Student: The target is a DUF4258 domain-containing protein from Eubacteriales, and the site mixes lysines, arginines and a glutamate with greasy methionines, leucines and tyrosines. How does an antibody Fv cover the nonpolar parts while accommodating the charges?

Target sequence: MNTDPQTENSMEEDKEAKPEIAVTDHAYMRIKKRMGLSREAAVRMAEKAFDGGISHSETSGRLAKYIARKSLEYKKSGTRIVIYGEMVYCFCGARSTGRGGPSGILVTVWYIPNNLKKNVLGLQKRKSSNLNRIS

Starting Fv: VH: QVQLVQSGAEVRKPGASVKVSCKASGDIFSFLGLSWVRQAPGQGLEWMGGIFPLYDIINYAQAFQGRVTITANESTSTAYMELSSLRSEDTAIYYCARFPRPPNPASYWGAGTLVTVSS VL: DIQMTQSPSTLSASIGDRVTITCRASEGIDDELAWYQQKPGKAPKLLIYKASTLESGAPSRFSGSGSGTDFTLTISSLQPDDFATYYCQQLYDESSTFGGGTKLEIK

Predicted complex (target, then binder):
């Protein structure tokens, strides 16, 4: 089950399509320079991260402190920081507007610091295993 | 400190298929974008395609579209490349690799898998 | 796919020579270019990334320059260990194409 607060309401609207995720030009350019991906692929990447990424509440210790510090650096109402793969994703949402806009907007990405990669790998493996068992 | 360990040499007849594996050892398979590169005897390097397993993103070189299939199994940290309708010109060493992309220039290459196609 | 044209295909040189190898992209790739050295029976080894940044552990006699479409690898004073084949690779888009290679031979 998707636990993202921005997409929680979509389960009550049986006819609605999946939540739409937009990618800013800035975020796209960072993905292209890091991975060489097209914009279409970058949108898919953002969708995967939005749906299945590690949220701050799922972290502890050094990783949780890192996420807290980054949240302050990108402080905006509605900012959500998510970890997925080698990258950290910074989303903002259109949750104060009607249903005419996207469910989330990827505003930037960056690589996880090397000293935190093991923490992230462990969490991702556990999260992947738990999601597979539930589904 | 990633190593890419490839499956052993293969011999095939024309018209057959071959599937080569690439296992990432170490902690970072789910982070890897992995590519397949081949090199025929005495020839240059030829990019065949690549995969980002976590994102289900797969790209193929135009020359191999329709003949190559790249897949991955995250639970075993293993990527695969399958080449179908083999010809003698497909005799080559097949490498799996991760390329140096900013800001982290990590570059990893497997040792290669020799595939020989002969009648 | 972005085409990478590498020249010369073969280069003969003597120890101590200054050697220059060029690579041209069919469209602008900013600085997203890597140079590799390959010796017989071995996988390619990264020398330079981002057009001009020397890989950790690569000899300082190697340097790279260029941006946009035209790129150069330079060896300032050729050593015996430098006789190998060299490849450029663009990393600007998903196709990740290689140049055709330059075999550097002893004269």
């Amino acid at each position: 089950m998707n636990t993202d607060p921005q997409t929680e309401n979509s389960m009550e609207e049986d006819k609605e399509a999946k939540p739409e995720i937009a990618v800013t030009d800035h975020a796209y350019m960072r993905i292209k320079k890091r991975m060489g991906l097209s914009r279409e692929a970058a949108v898919r990447m953002a969708e995967k991260a939005f749906d299945g990424g590690i949220s701050h509440s799922e972290t502890s210790g050094r990783l949780a402190k890192y996420i807290a510090r980054k949240s302050l650096e990108y402080k905006k109402s509605g900012t959500r920081i998510v970890i997925y793969g080698e990258m950290v994703y910074c989303f903002c949402g259109a949750r104060s507007t009607g249903r005419g806009g996207p469910s989330g907007i990827l505003v930037t990405v960056w690589y996880i610091p090397n000293n935190l990669k093991k923490n992230v790998l462990g969490l991702q493996k556990r999260k992947s295993s738990n999601l597979n068992r539930i589904s | 400190q990633v190593q890419l360990v490839q499956s052993g040499a293969e011999v095939r007849k024309p018209g057959a298929s071959v599937k080569v594996s690439c296992k990432a050892s170490g902690d970072i398979f789910s982070f890897l974008g992995l590519s397949w590169v081949r090199q025929a005897p005495g020839q240059g390097l030829e990019w065949m395609g690549g995969i980002f397993p976590l994102y289900d993103i797969i790209n193929y070189a135009q020359a191999f579209q329709g003949r190559v299939t790249i897949t991955a199994n995250e639970s075993t940290s293993t990527a695969y490349m399958e080449l179908s309708s083999l010809r003698s010109e497909d005799t080559a060493i097949y490498y799996c690799a991760r390329f140096p992309r900013p800001p982290n220039p990590a570059s990893y290459w497997g040792a290669g898998t020799l595939v020989t196609v002969s009648s | 796919d972005i085409q990478m044209t590498q020249s010369p295909s073969t280069l003969s040189a003597s120890i101590g020579d200054r050697v220059t190898i060029t690579c041209r992209a069919s469209e602008g790739i900013d600085d997203e270019l890597a140079w590799y050295q390959q010796k017989p029976g071995k996988a390619p080894k990264l020398l330079i990334y981002k057009a001009s940044t020397l890989e950790s552990g690569a000899p300082s006699r190697f340097s790279g320059s260029g941006s946009g479409t035209d790129f150069t690898l330079t060896i300032s004073s050729l050593q015996p260990d430098d006789f190998a084949t060299y490849y450029c690779q663009q990393l600007y888009d998903e196709s990740s194409t290689f140049g055709g290679g330059t075999k550097l031979e002893i004269k």

Tutor: That is what each mutation probes. All structures and all judgments of stronger, weaker or unchanged binding here are computed, not measured. H: and L: mark the binder's heavy and light chains, and target residues have no prefix. Numbering is sequential along each chain, not an antibody scheme.

Initially, CDR-H2 covers Met35, Leu37, Ala41, Met45 and Tyr84, while H:Phe31 lies against Gly85, Glu86 and Leu121. CDR-H3 rests on Arg34, Met35 and Tyr111, and the light chain meets Lys32, Lys33 and the Gly36 to Ser38 loop.

Student: What does H:Pro102Val do to binding?

Tutor: Nothing notable; predicted binding holds steady. This CDR-H3 proline only grazes Lys33, Arg34 and Tyr111, and valine still brushes the first two. H:Tyr55 loses a hydrogen bond to the Tyr84 backbone without evident cost. The starting Fv remains the working design.

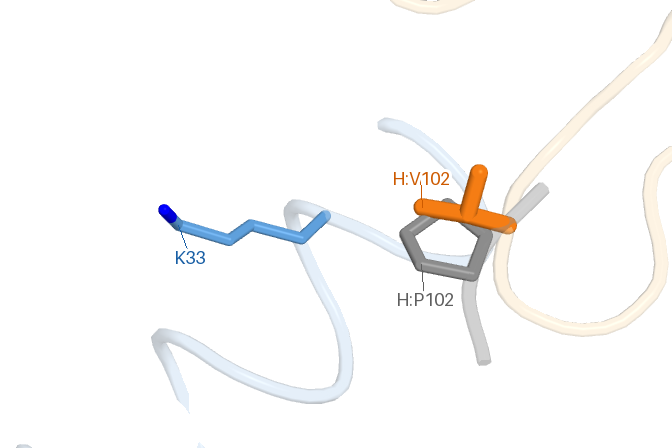
H:Pro102Val beside Lys33, with the old side chain gray, the new one orange and target residues blue. These views use one predicted model apiece and draw its polar contacts as dashes; the text goes by what most predictions agree on, which may be fewer bonds.

Student: Is H:Ile57Trp something I'd regret ordering?

Tutor: Probably; predicted binding gets worse. Isoleucine in CDR-H2 fits against Leu37 and Ala41. Tryptophan leaves Leu37 and lies along Glu40, Ala41 and Arg44, while CDR-H1 loses more contacts than it gains. The ring seems too large for this spot, so isoleucine stays.

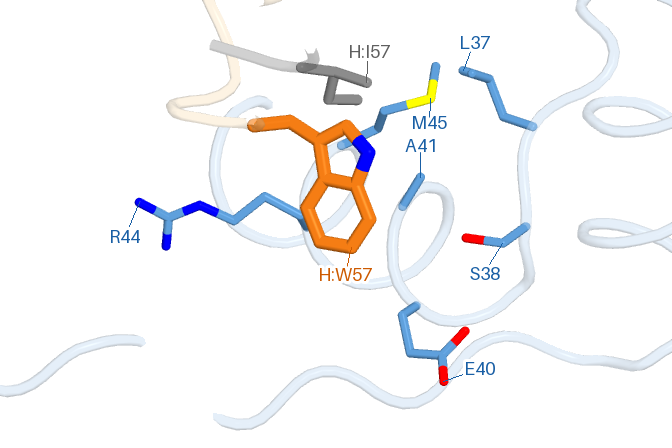
H:Ile57Trp with Leu37, Glu40, Ala41 and Arg44.

Student: Is the interaction likely to be reinforced by L:Glu32Leu?

Tutor: Yes, likely reinforced. The CDR-L1 glutamate hardly reaches Lys33, whereas leucine packs against it, as lysine's hydrocarbon stem allows. L:Asp30 already supplies that lysine's salt bridge, so a second acid may add little. A few heavy-chain contacts lapse, but this becomes the working design.

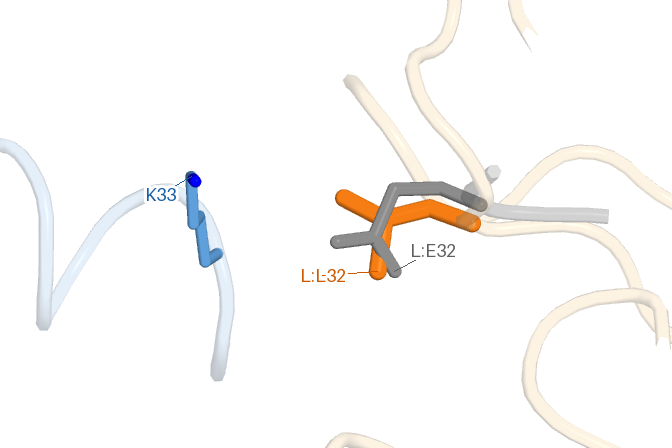
L:Glu32Leu next to Lys33.

Student: Any binding benefit from H:Ile28Val?

Tutor: No predicted benefit, and no harm. Neither side chain keeps a consistent contact from this CDR-H1 position, so trimming one carbon changes little. It is not carried forward.

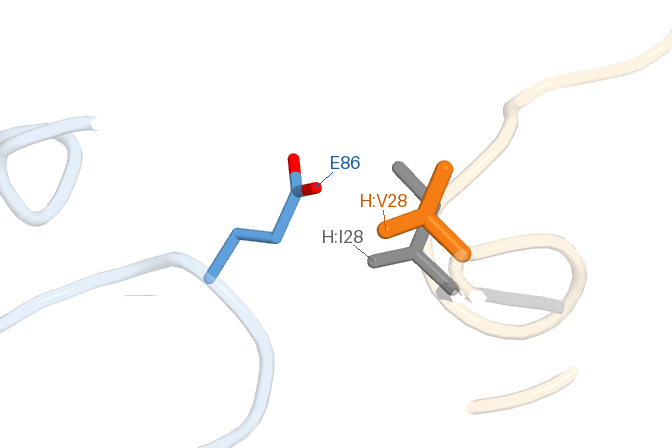
H:Ile28Val with Glu86.

Student: Would H:Phe31Pro + H:Ile57Ser compromise the binder's hold?

Tutor: Yes, severely, by prediction, and the model no longer places the Fv reliably. Phenylalanine covered Gly85, Glu86 and Leu121, and isoleucine covered Leu37 and Ala41. Proline removes a ring and constrains the backbone, while serine is small and polar. Either could be responsible, and both are rejected.

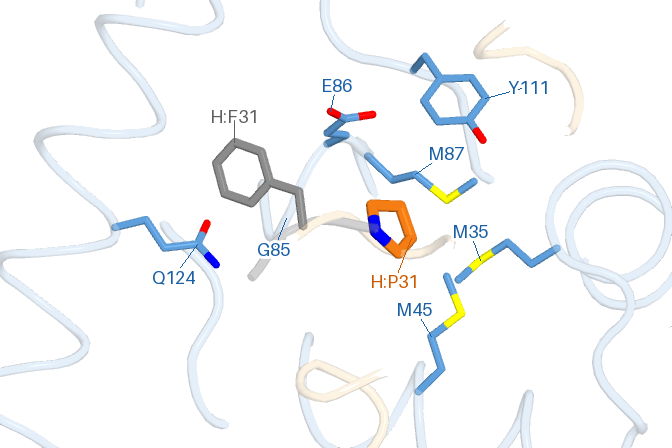
H:Phe31Pro, with the variant overlaid on the earlier design's pose, near Gly85, Glu86 and Gln124.

Student: Will the target be bound less tightly after H:Arg101Leu + L:Leu32Trp?

Tutor: Yes, far less tightly in the prediction, with no dependable arrangement of the complex. The CDR-H3 arginine lay against Arg34 and Met35, and the light-chain leucine against Lys33. Lost reach at one position or added bulk at the other could explain it, but the pair cannot tell us which. Neither is kept.

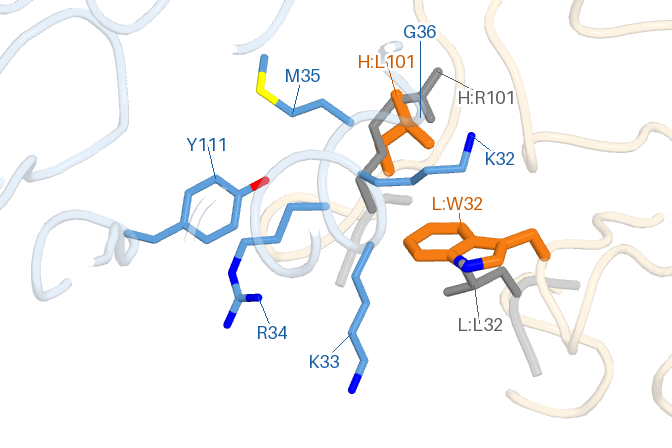
H:Arg101Leu + L:Leu32Trp around Lys33, Arg34 and Met35.

Student: What does H:Phe52Val do?

Tutor: It weakens predicted binding. The CDR-H2 ring spans Met35 and Leu37, but valine only skims Met35, and H:Ile57 also slips off Ala41. This nonpolar patch apparently needs a larger side chain to cover it, so phenylalanine stays.

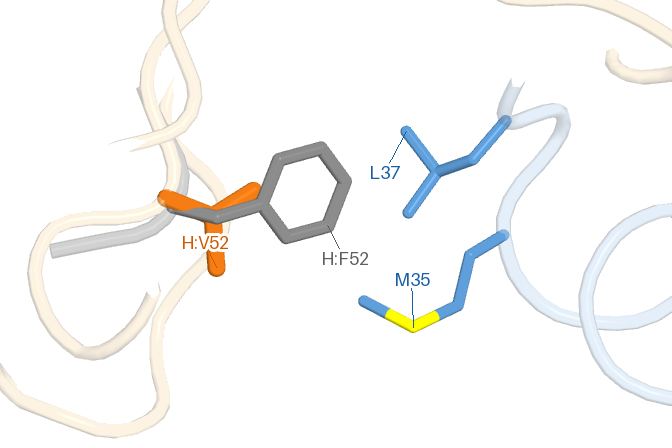
H:Phe52Val facing Met35 and Leu37.

Student: Would I regret ordering L:Leu32Gly?

Tutor: Not really; predicted binding is about the same, although the packing on Lys33 disappears. That qualifies the earlier gain: removing glutamate may matter more than adding leucine, though the contacts don't show why. The working design keeps leucine.

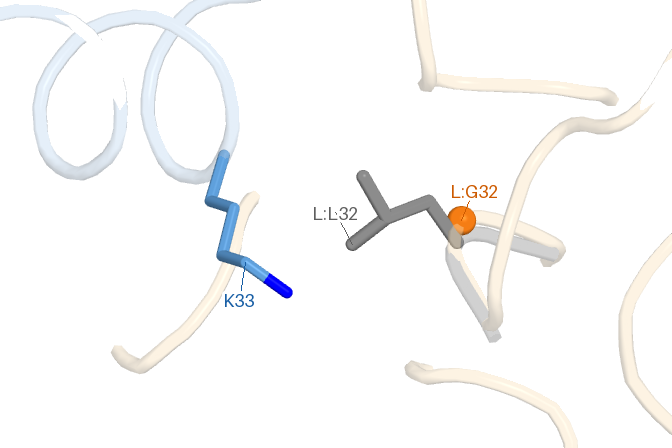
L:Leu32Gly beside Lys33.

Student: Is H:Leu54Tyr likely to reinforce the interaction?

Tutor: No, it is likely undermined. This CDR-H2 leucine packs on Tyr84 and hydrogen bonds to it through its backbone. Tyrosine keeps the packing, reaches Gly85 and hydrogen bonds to Gln124, but gives up that backbone bond. H:Tyr55 trades its bond to Tyr89 for one to the Glu86 backbone, H:Ile57 leaves Ala41, and L:Tyr92 loses its bond to Lys32. The new contacts apparently don't repay the disturbance, so leucine stays.

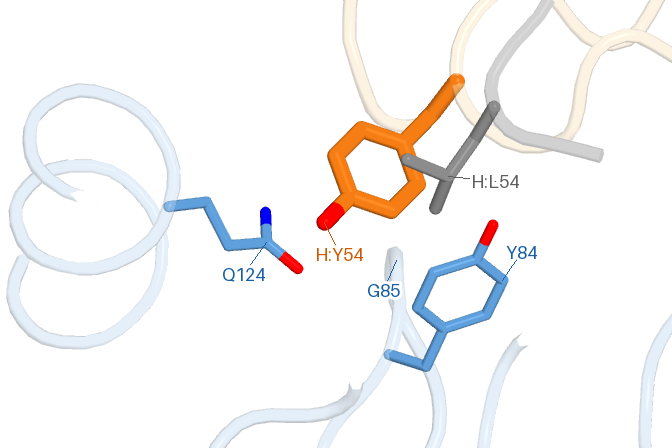
H:Leu54Tyr with Tyr84, Gly85 and Gln124.

Student: Any benefit from H:Arg101Glu?

Tutor: None; it is a large predicted liability. Glutamate hydrogen bonds to Tyr111 but abandons the packing on Arg34 and Met35. An acid might seem suited to so basic a site, yet arginine's long side chain probably fits better, and the target's own Glu86 is nearby. Arginine is retained.

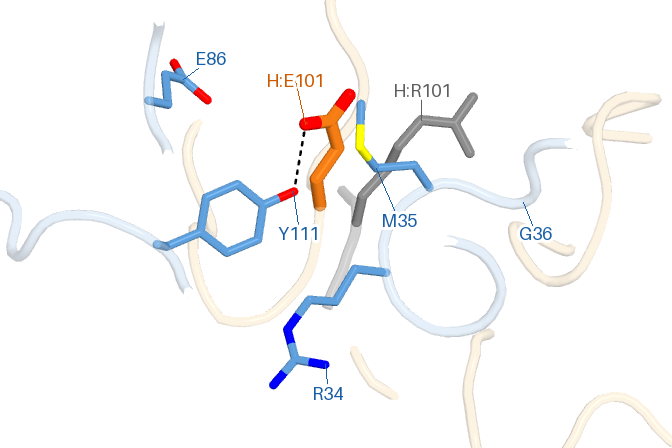
H:Arg101Glu among Arg34, Met35, Glu86 and Tyr111.

Student: With L:Leu32 now present, would H:Ile57Trp compromise the hold?

Tutor: Yes, it likely does again. Tryptophan once more swaps Leu37 for Glu40 and Arg44. H:Asp56 gains a salt bridge to Arg44 and H:Tyr55 a backbone hydrogen bond to it, but H:Tyr55 leaves Met35 and H:Phe31 leaves Glu86. The working design is unchanged.

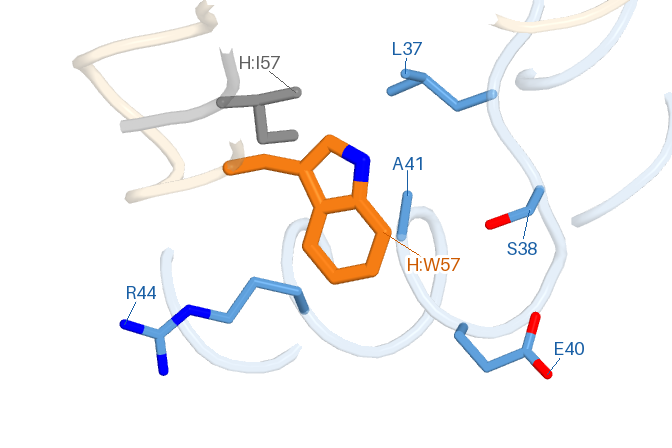
H:Ile57Trp with Leu37, Ser38, Glu40, Ala41 and Arg44.

Student: Will the target be bound less tightly after H:Ile57Phe?

Tutor: Yes, much less tightly, by prediction. Phenylalanine also leaves Leu37 to lie on Glu40, Ala41 and Arg44, and the whole Fv shifts. H:Phe52 loses Met35 and Leu37, while H:Tyr55 slides from Met35 toward Leu37 and Ala41. Since this smaller ring fares worse than tryptophan, shape probably matters as well as size. Isoleucine stays.

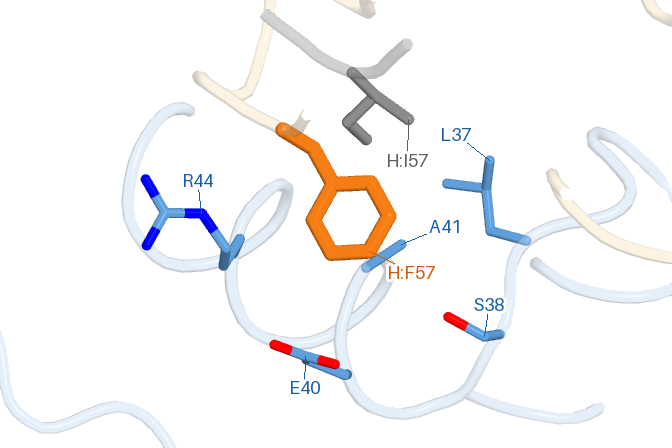
H:Ile57Phe near Leu37, Glu40, Ala41 and Arg44.

Student: What does H:Gly33Gln do to binding?

Tutor: It strengthens predicted binding. Glycine makes no lasting contact from this CDR-H1 position, whereas glutamine reaches the Met35 backbone and hydrogen bonds to it. H:Tyr55 and H:Asp56 also engage Arg44, while contacts from H:Phe52 to Leu37, H:Tyr55 to Met35 and L:Tyr92 to Lys32 drop out. Those Arg44 contacts also accompanied H:Ile57Trp, so the glutamine's own bond is the likelier explanation. This becomes the working design.

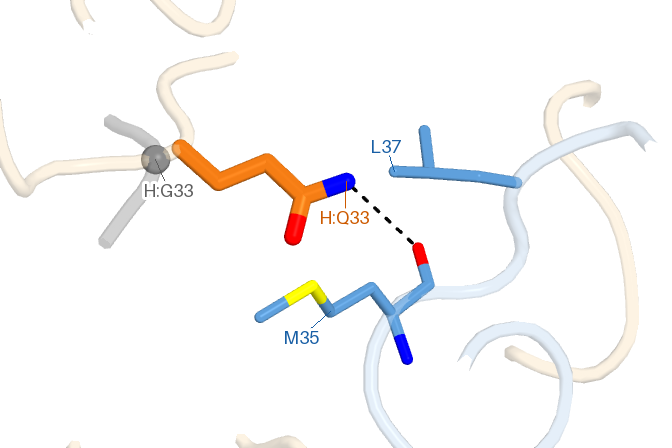
H:Gly33Gln with Met35 and Leu37.

Student: Is H:Ile28Val + H:Leu32Phe an order I'd regret?

Tutor: No, it improves predicted binding. Within CDR-H1, valine settles on Leu121, which isoleucine only grazed, and phenylalanine packs on Glu86, where leucine had no regular contact. H:Phe52 regains Leu37, and L:Tyr92 recovers its bond to Lys32. Valine alone was neutral earlier, which hints at the phenylalanine, but neither is tested alone in this background. Both are carried forward.

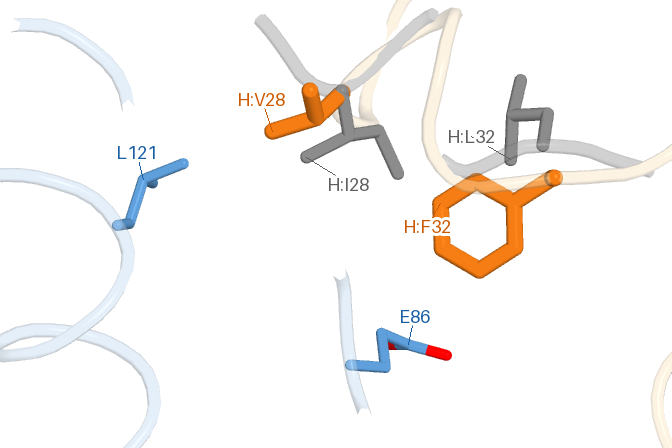
H:Ile28Val + H:Leu32Phe with Glu86 and Leu121.

Student: Which design is best overall?

Tutor: That last one, carrying H:Ile28Val + H:Leu32Phe + H:Gly33Gln + L:Glu32Leu. It is predicted to bind far better than the starting Fv, with a confidently modelled interface.

Final Fv: VH: QVQLVQSGAEVRKPGASVKVSCKASGDVFSFFQLSWVRQAPGQGLEWMGGIFPLYDIINYAQAFQGRVTITANESTSTAYMELSSLRSEDTAIYYCARFPRPPNPASYWGAGTLVTVSS VL: DIQMTQSPSTLSASIGDRVTITCRASEGIDDLLAWYQQKPGKAPKLLIYKASTLESGAPSRFSGSGSGTDFTLTISSLQPDDFATYYCQQLYDESSTFGGGTKLEIK

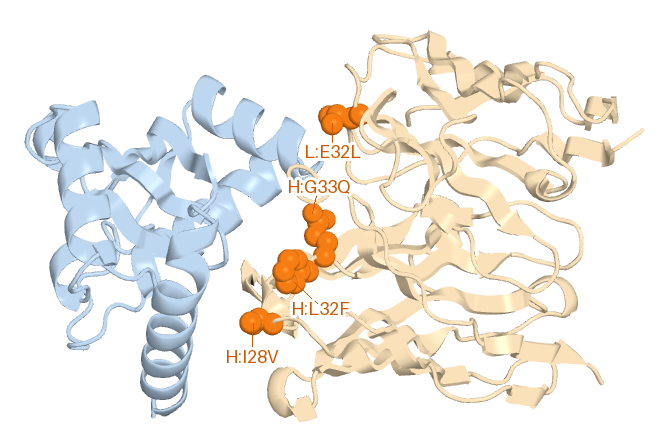
The whole final complex, with the target pale blue, the binder pale orange and side chains that differ from the start as orange spheres.

Student: So what does this target want from a binder?

Tutor: The predictions favor close nonpolar packing around Met35, Leu37 and Ala41, with a ring at H:Phe52 and a compact, branched side chain at H:Ile57, and H:Leu54 against Tyr84. They favor hydrogen bonds to the Met35 backbone, supplied in the final design by H:Gln33 and the long H:Arg101. H:Phe31 and H:Phe32 cover Glu86 and H:Val28 meets Leu121, though their separate contributions are unresolved.

The final model also keeps H:Tyr55 bonded to Tyr89, L:Glu94 on the Gly36 to Ser38 loop, and salt bridges from H:Asp56 to Lys48 and L:Asp30 to Lys33, none tested by mutation. In place of L:Glu32, either leucine or glycine serves.

The predictions disfavor rings in place of H:Ile57, tyrosine for H:Leu54, shrinking H:Phe52 and an acid for H:Arg101. Even on this basic surface, they reward fit more than added negative charge.